Side-chain changes in a nanobody against a peptidase domain

The target is a peptidase S24/S26A/S26B/S26C domain-containing protein.

Target sequence: MRLQLPLFAVAVHGPSMAPTLRTGDALVVHRTRRVRTGDVVVATFRSRPGLLVVKRALREQDGGWWIQGDNEFVTDDSRAFGVADVLGRVVFRYWPRPGKLG

Starting nanobody, numbered sequentially along the chain: QVQLVESGGGVVQPGRSLRLSCAASGFTFYVSAFGWYRQAPGKQRELVARIYPPADYTNYADSVKGRFTISRDNSKNTMYLQMNSLKPEDTAVYYCAATDGIGDSDDPDHWGQGTQVTVSS

In silico complex, binder last:
Amino acid sequence: MRLQLPLFAVAVHGPSMAPTLRTGDALVVHRTRRVRTGDVVVATFRSRPGLLVVKRALREQDGGWWIQGDNEFVTDDSRAFGVADVLGRVVFRYWPRPGKLG
Amino acid sequence: QVQLVESGGGVVQPGRSLRLSCAASGFTFYVSAFGWYRQAPGKQRELVARIYPPADYTNYADSVKGRFTISRDNSKNTMYLQMNSLKPEDTAVYYCAATDGIGDSDDPDHWGQGTQVTVSS
């Protein structure tokens, strides 16, 4: 039996969550499918399995979530790909927080 | 700078196995995923397998599911692709690739030079 850690780290790449998150932000993610409207989540679109994204959960749909980026100019999210399955909820950004933001 | 070097390619008969290796160096904190891609002559490069080690998440192309296994050596910067039950349609140049972070784009940020796999009788 393989144990999965309850927390994992990811780094953000791309503009879709700007200004909330930016490329290079390091995040701690709580491994859970239990999320609420407004949470920032790590997920994969059912139409594009195997690719992990970071987006905001807007509403439950078909046993998964409709998720969208915070950047209004980037629509490569559920508007293009439909429903996503959530792997986890972003708890906080830990880098560059331990040091200066720049 | 992330650098990726593939090895393990060759010519094999159908039904046999090969194990590809990808030695990685110069890792940065925000490499989130490794993948194997392949490109057959006259075709587009396609994803074969991807692993997100921190997230403990893997995915495979339907055409290789159950036959290929992507893995990582816990103590080494080496990724593997175990290819079992090889078929002629698996013939391609296989590329190791790495992706910085997760977000908007699926395109890997770093690529190896490729290793040829040929399956023929």

All structures and binding outcomes here are computed predictions, and none has been checked by experiment.

The first mutant carries Y52M in the binder's CDR2, where Tyr52 lies against target Leu52 and hydrogen-bonds to its backbone. With this change, predicted affinity falls, and the starting design remains the parent. Met52 cannot be placed reliably, but its lack of a hydroxyl for that bond may contribute.

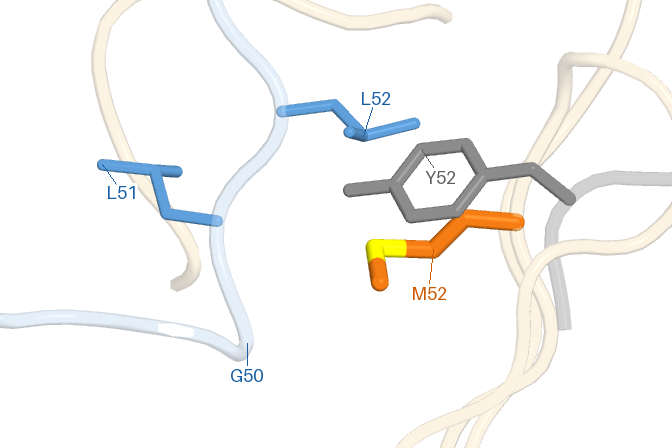
Y52M beside target Gly50, Leu51 and Leu52, with the old side chain gray, the new one orange and target residues blue. Only one of the repeated predictions is pictured each time, with dashes for its possible hydrogen bonds; the description keeps to bonds found in a majority of the models.

I102Y alters CDR3, where Ile102 nestles among target Val10, Val42, Leu52 and Val54 and pairs its backbone with those of Ala11 and His13. When modeled, the change appears to impair binding severely. No dependable pose emerges, and a tyrosine ring is probably too bulky for this hydrophobic site.

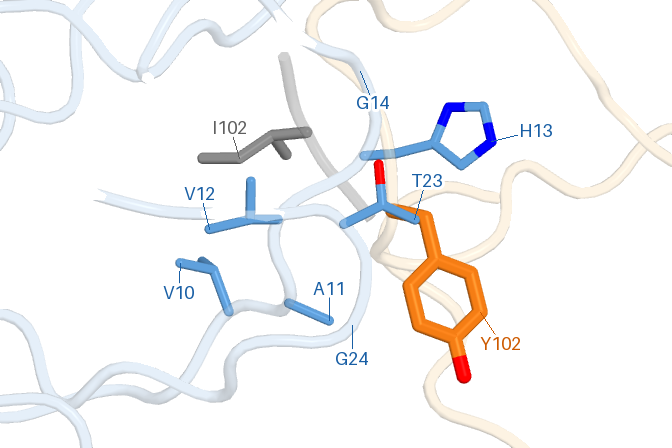
I102Y laid onto the parent's pose, near target Val10, Ala11, Val12 and His13.

G103S adds a side chain to binder Gly103, which only grazes target His13 and the stretch from Leu52 to Lys55. Carrying it, the nanobody is predicted to bind far worse than the parent. Its placement is uncertain, but the loop may need the small size or backbone freedom of glycine.

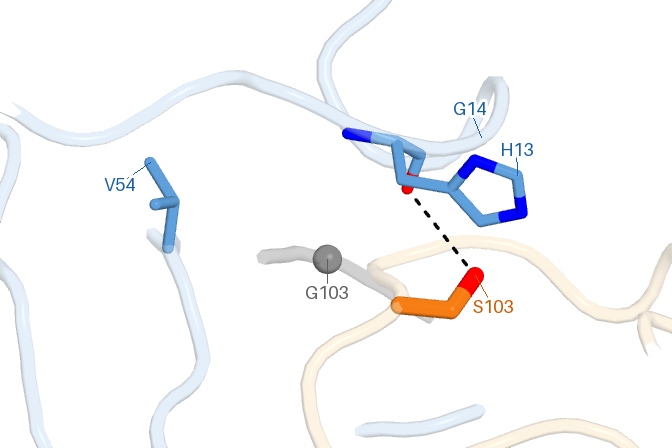
G103S beside target His13, Gly14 and Val54.

N59G/G103N removes the side chain of binder Asn59, which rests on target Gly50, and replaces the lightly contacting Gly103 with asparagine. Judged against the parent, the pair confers greatly diminished predicted binding, with no reliable pose. The changes cannot be separated, although the result agrees with a need for glycine at 103.

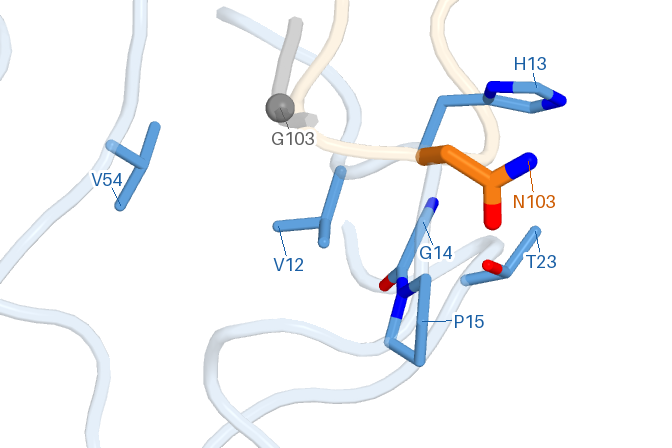
G103N laid onto the parent's pose, near target His13, Gly14, Pro15 and Val54.

Y52F/G103S deletes the binder hydroxyl that bonds to target Leu52 and again puts serine in place of Gly103. On this prediction, binding would be much weaker. The complex is not modeled with confidence. Since G103S alone has a similar effect, the mutant says little about Phe52.

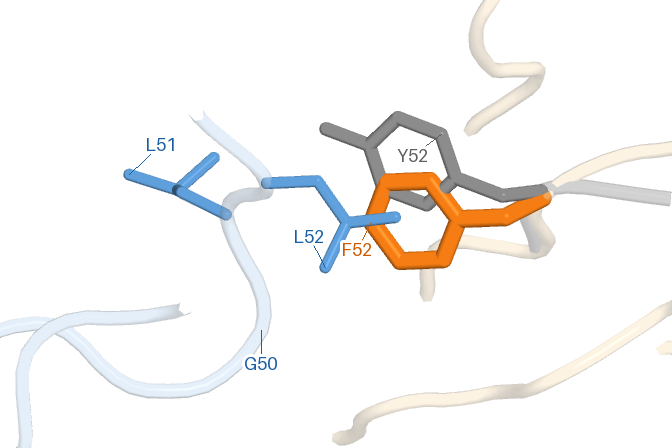
Y52F laid onto the parent's pose, near target Gly50, Leu51 and Leu52.

I102N puts an amide of similar size where the binder's isoleucine meets the target's valines and Leu52. With it, expected affinity drops sharply, and no trustworthy pose is found. A polar group would probably give up its water here without finding hydrogen-bond partners, so chemistry seems to matter as well as size.

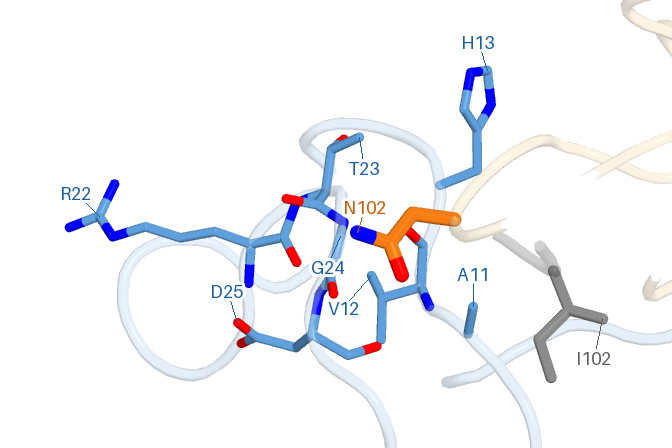
I102N laid onto the parent's pose, near target Ala11, Val12, His13 and Thr23.

P54I/S105Y changes CDR2 Pro54, which brushes target Phe8, Ala9 and Arg31, and CDR3 Ser105, which has no lasting contact. In the model, the pair appears to enhance binding, and this mutant becomes the parent. Ile54 meets target Leu3, Phe8 and Leu52, while Tyr105 leans on target His13. The pose shifts, bringing binder Phe29 onto target Ala9, Val10 and Ala11, but parting binder Tyr52 from target Leu52 and binder Ala55 from target Phe8. Added hydrophobic burial is a plausible cause, though neither change is tested alone.

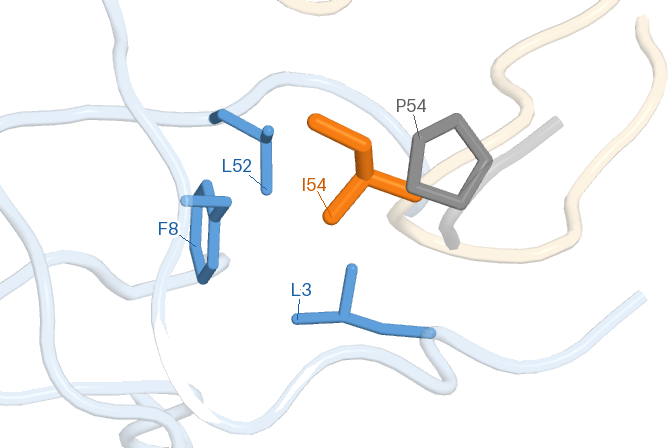
P54I near target Leu3, Phe8 and Leu52, with the old binder laid onto the new pose.

F29L/D109N alters CDR1 Phe29, which covers target Ala9, Val10, Ala11 and Ala26, and CDR3 Asp109, which hydrogen-bonds to target His13. Carrying both changes, the binder is expected to bind worse than its new parent. Leu29 reaches only Ala9 and Ala11, and Asn109 scarcely meets His13. Either the reduced packing or the missing bond could be responsible.

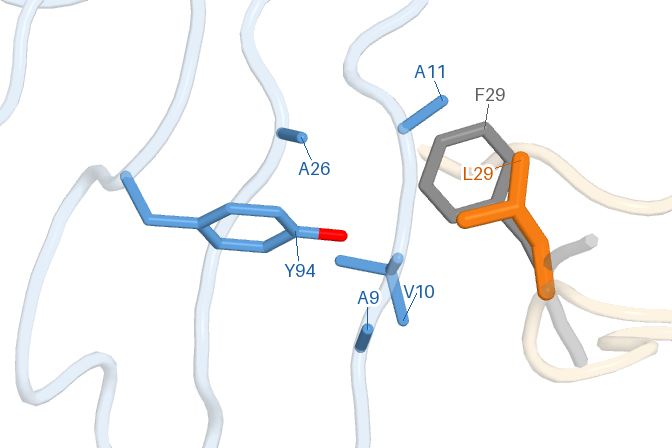
F29L beside target Ala9, Val10, Ala11, Ala26 and Tyr94.

I54F/D107Y puts aromatic rings at binder Ile54, which contacts target Leu3, Phe8 and Leu52, and at binder Asp107, which skims target His13. Relative to the parent, computed binding is greatly diminished. No reliable pose shows why, and crowding by either ring is only a possibility.

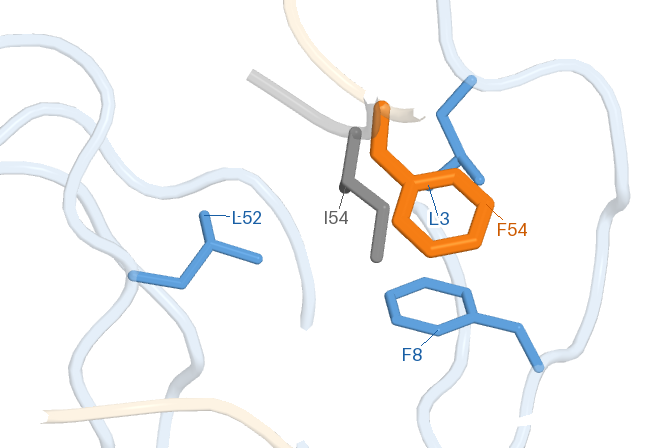
I54F laid onto the parent's pose, near target Leu3, Phe8 and Leu52.

Y52F now comes alone, in a parent whose Tyr52 rests against target Gly50 and Leu51. By this prediction, it would weaken binding. Phe52 touches target Gly50 and Leu52, and the binder moves. Its Arg50 and Tyr57 gain hydrogen bonds to the target backbone and its Tyr30 reaches target Ala11, but its Phe29 leaves target Val10, Ala11 and Ala26. That lost packing may outweigh the gains, although the contacts do not explain why removing the hydroxyl moves the binder.

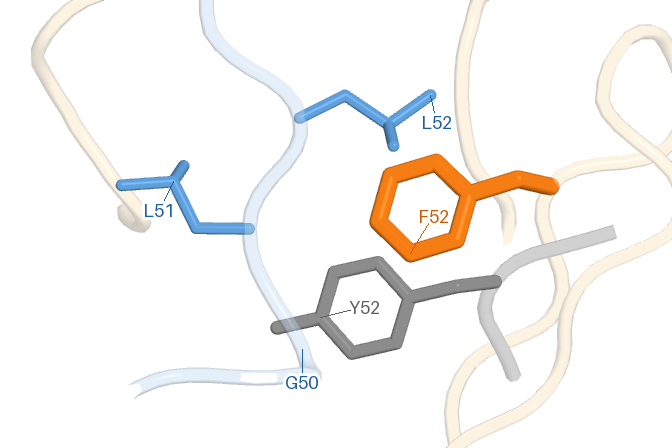
Y52F beside target Gly50, Leu51 and Leu52.

Y105E exchanges the binder ring lying on target His13 for a carboxylate. With it, predicted affinity stays about where it was, and the parent is kept. Glu105 finds no steady partner, and binder Ala55 loses a contact with target Gly50. The ring's packing on His13 therefore seems to contribute little.

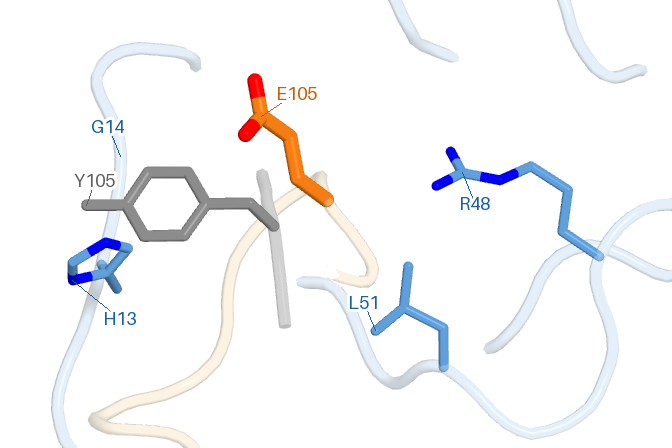
Y105E with target His13, Gly14, Arg48 and Leu51.

Y52N/D104H replaces binder Tyr52, next to target Gly50 and Leu51, together with CDR3 Asp104. The aspartate pairs its backbone with target His13, lies along Gly14 to Ser16, hydrogen-bonds to Ser16 and forms a salt bridge with Lys55. Modeled together, the changes appear to impair binding. Asn52 bonds to the backbone of target Gly50 and touches Leu52, while His104 bonds to and touches only target His13. The pose shifts, again costing binder Phe29 much of its packing. Loss of the aspartate's polar network is a likely contributor, but its share is not isolated.

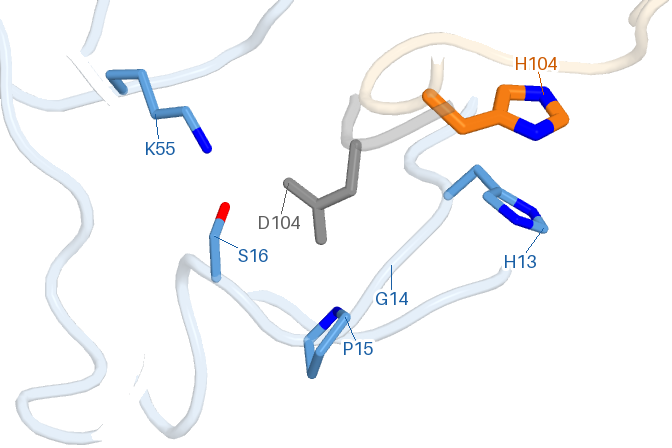
D104H beside target His13, Gly14, Pro15, Ser16 and Lys55.

I102L merely moves a branch of the binder side chain held among target Val10, Val42, Leu52 and Val54. Carrying this isomer, the binder is predicted to bind far worse than the parent and has no dependable pose. Hydrophobicity alone seems insufficient. Isoleucine's β-branched shape may both fit the site and favor the extended backbone that pairs with the target.

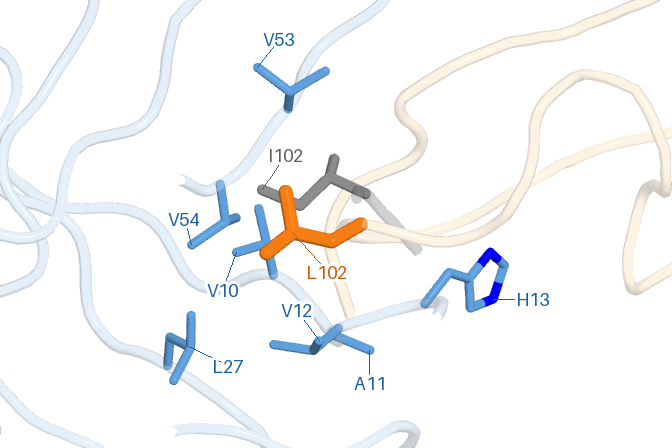
I102L laid onto the parent's pose, near target Val10, Val12, Leu27 and Val54.

Y105I places an aliphatic side chain where binder Tyr105 meets target His13. Compared with the parent, it confers much poorer predicted binding, without a reliable pose. The contacts do not explain this, since glutamate gives up the same packing at no evident cost. Perhaps the loop accepts serine, tyrosine and glutamate here but is strained by β-branching.

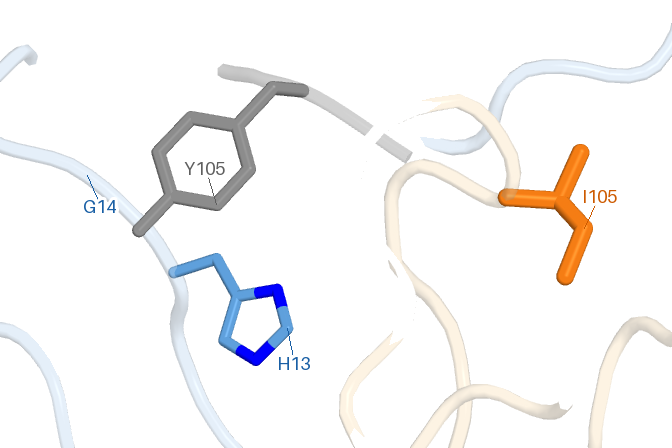
Y105I laid onto the parent's pose, near target His13 and Gly14.

D56L/I102Y changes CDR2 Asp56, which touches target Met1, and again puts tyrosine at Ile102's site among the target valines. On this prediction, binding would be far weaker, and the binder cannot be placed with confidence. Given its earlier result, Tyr102 could account for the loss, leaving the effect of Leu56 unknown.

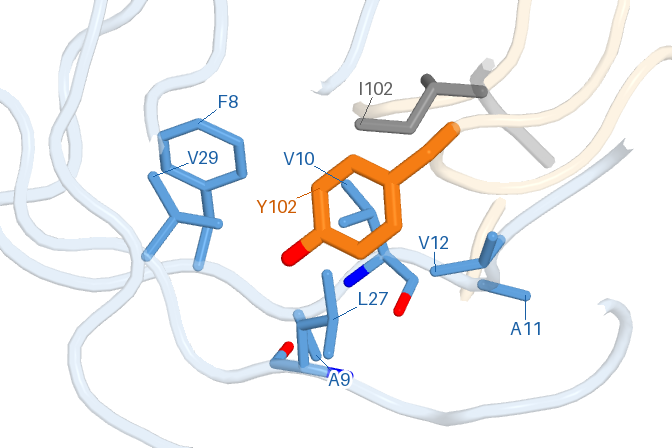
I102Y laid onto the parent's pose, near target Phe8, Val10, Val12 and Leu27.

Y30S shrinks CDR1 Tyr30, which lies against target Leu3 and Phe8 and pairs its backbone with Ala9. With this change, predicted affinity rises, and the mutant becomes the parent. Ser30 only grazes target Ala9, but the binder settles differently. Its Val31 takes over from its Phe29 on target Ala9, Val10 and Ala11 and forms a backbone hydrogen bond with Ala11. Removing the ring may let CDR1 align better with this target strand.

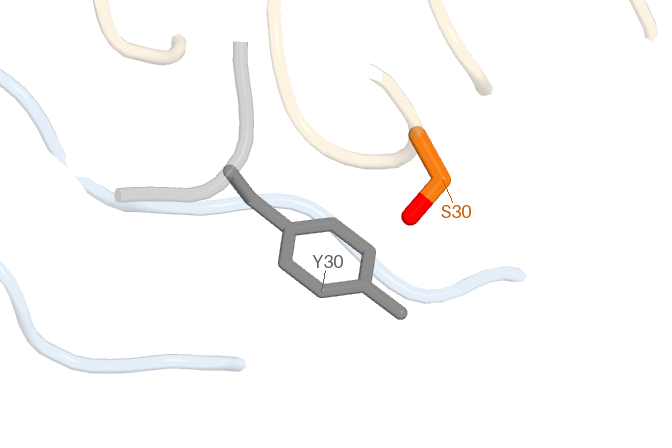
Y30S with the old binder laid onto the new pose and no target residue close enough to draw.

A33T/F34M changes CDR1 Ala33 and Phe34, neither of which steadily touches the target. As modeled, the pair appears to enhance binding greatly, and both changes pass into the parent. Thr33 and Met34 also lack steady target contacts. Elsewhere, binder Arg50 gains a bond to the backbone of target Gly50, and binder Ile102 gains packing with target Leu52 and Val53. Binder Gly103 loses backbone bonds to target Val54 and Lys55, as does binder Asp104 to target His13. These exchanges do not readily explain so large a gain. One or both changes may act indirectly by supporting the binding loops.

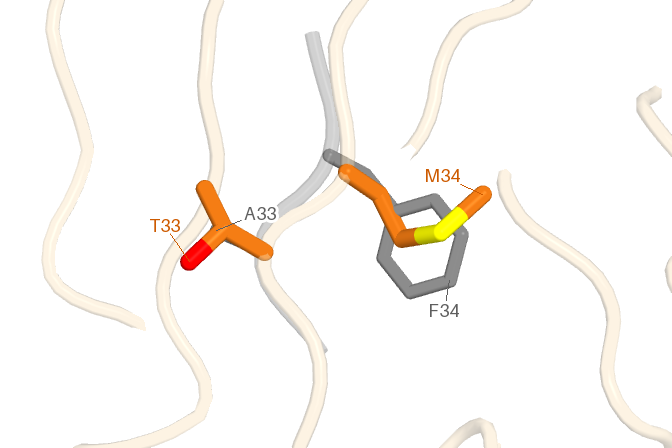
A33T/F34M, with no target residue close enough to draw.

I54K/I102S replaces binder Ile54, now surrounded by target Phe8, Val10, Val29, Val42 and Leu87, and binder Ile102, which contacts target Val10, Leu52, Val53 and Val54. Carrying both changes, the nanobody is expected to bind far worse than the parent. No credible pose results. A charge and a small polar group probably suit these hydrophobic sites poorly, though their effects cannot be separated.

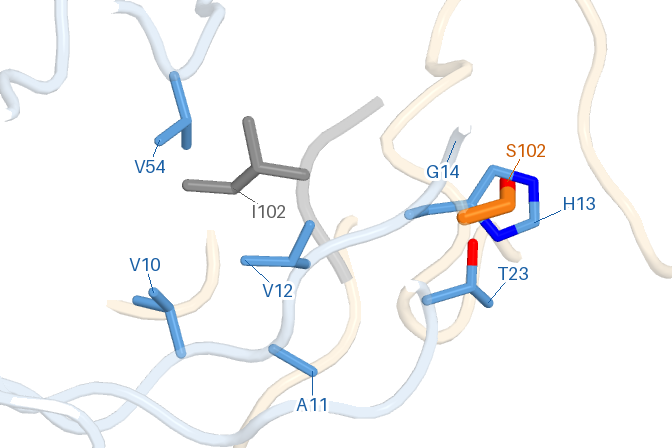
I102S laid onto the parent's pose, near target Val10, Ala11, His13 and Val54.

The best design of the series carries Y30S/A33T/F34M/P54I/S105Y. Its interface is modeled with confidence, and it is predicted to bind far better than the starting nanobody.

Final sequence: QVQLVESGGGVVQPGRSLRLSCAASGFTFSVSTMGWYRQAPGKQRELVARIYPIADYTNYADSVKGRFTISRDNSKNTMYLQMNSLKPEDTAVYYCAATDGIGDYDDPDHWGQGTQVTVSS

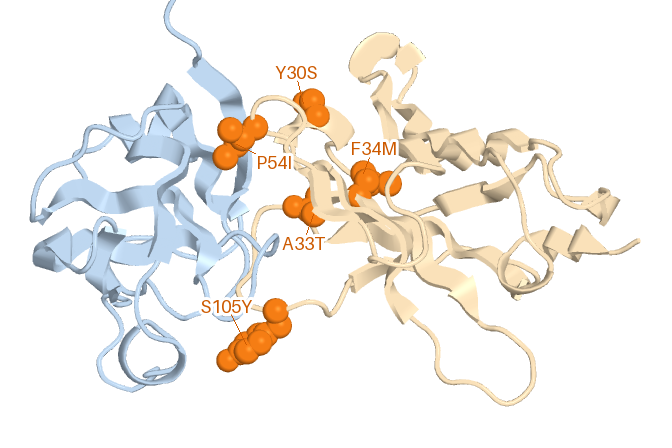
The whole final complex, with the target pale blue, the binder pale orange and side chains that differ from the start as orange spheres.

For this target, the predictions favor a binder that covers the hydrophobic strands with well-fitted aliphatic side chains and pairs its backbone with theirs. Binder Ile54 occupies the patch around target Phe8, Val10 and Leu87. Binder Ile102 lies against target Val10 and Leu52 to Val54 while bonding to the backbone of Ala11 and His13. In CDR1, Val31 adds backbone pairing with target Ala11, and the preferred neighbors are a small Ser30 and the Thr33/Met34 pair.

Around this core, the models favor binder Tyr52 against target Leu51 and Leu52, with binder Arg50, Tyr57 and Asn59 gathered at target Gly50. They also retain acidic CDR3 residues, with Asp104 engaging target Ser16 and Lys55 and Asp109 engaging target His13. Binder Tyr105 reaches target Asp76 in the final model, although glutamate does about as well in an earlier parent.

The predictions argue against leucine, asparagine or tyrosine at binder position 102, replacing Gly103, isoleucine at 105, and methionine or phenylalanine at 52. Less certainly, because the evidence comes from paired changes, they disfavor a ring or a positive charge at 54 and the loss of the carboxylate at 104 or 109.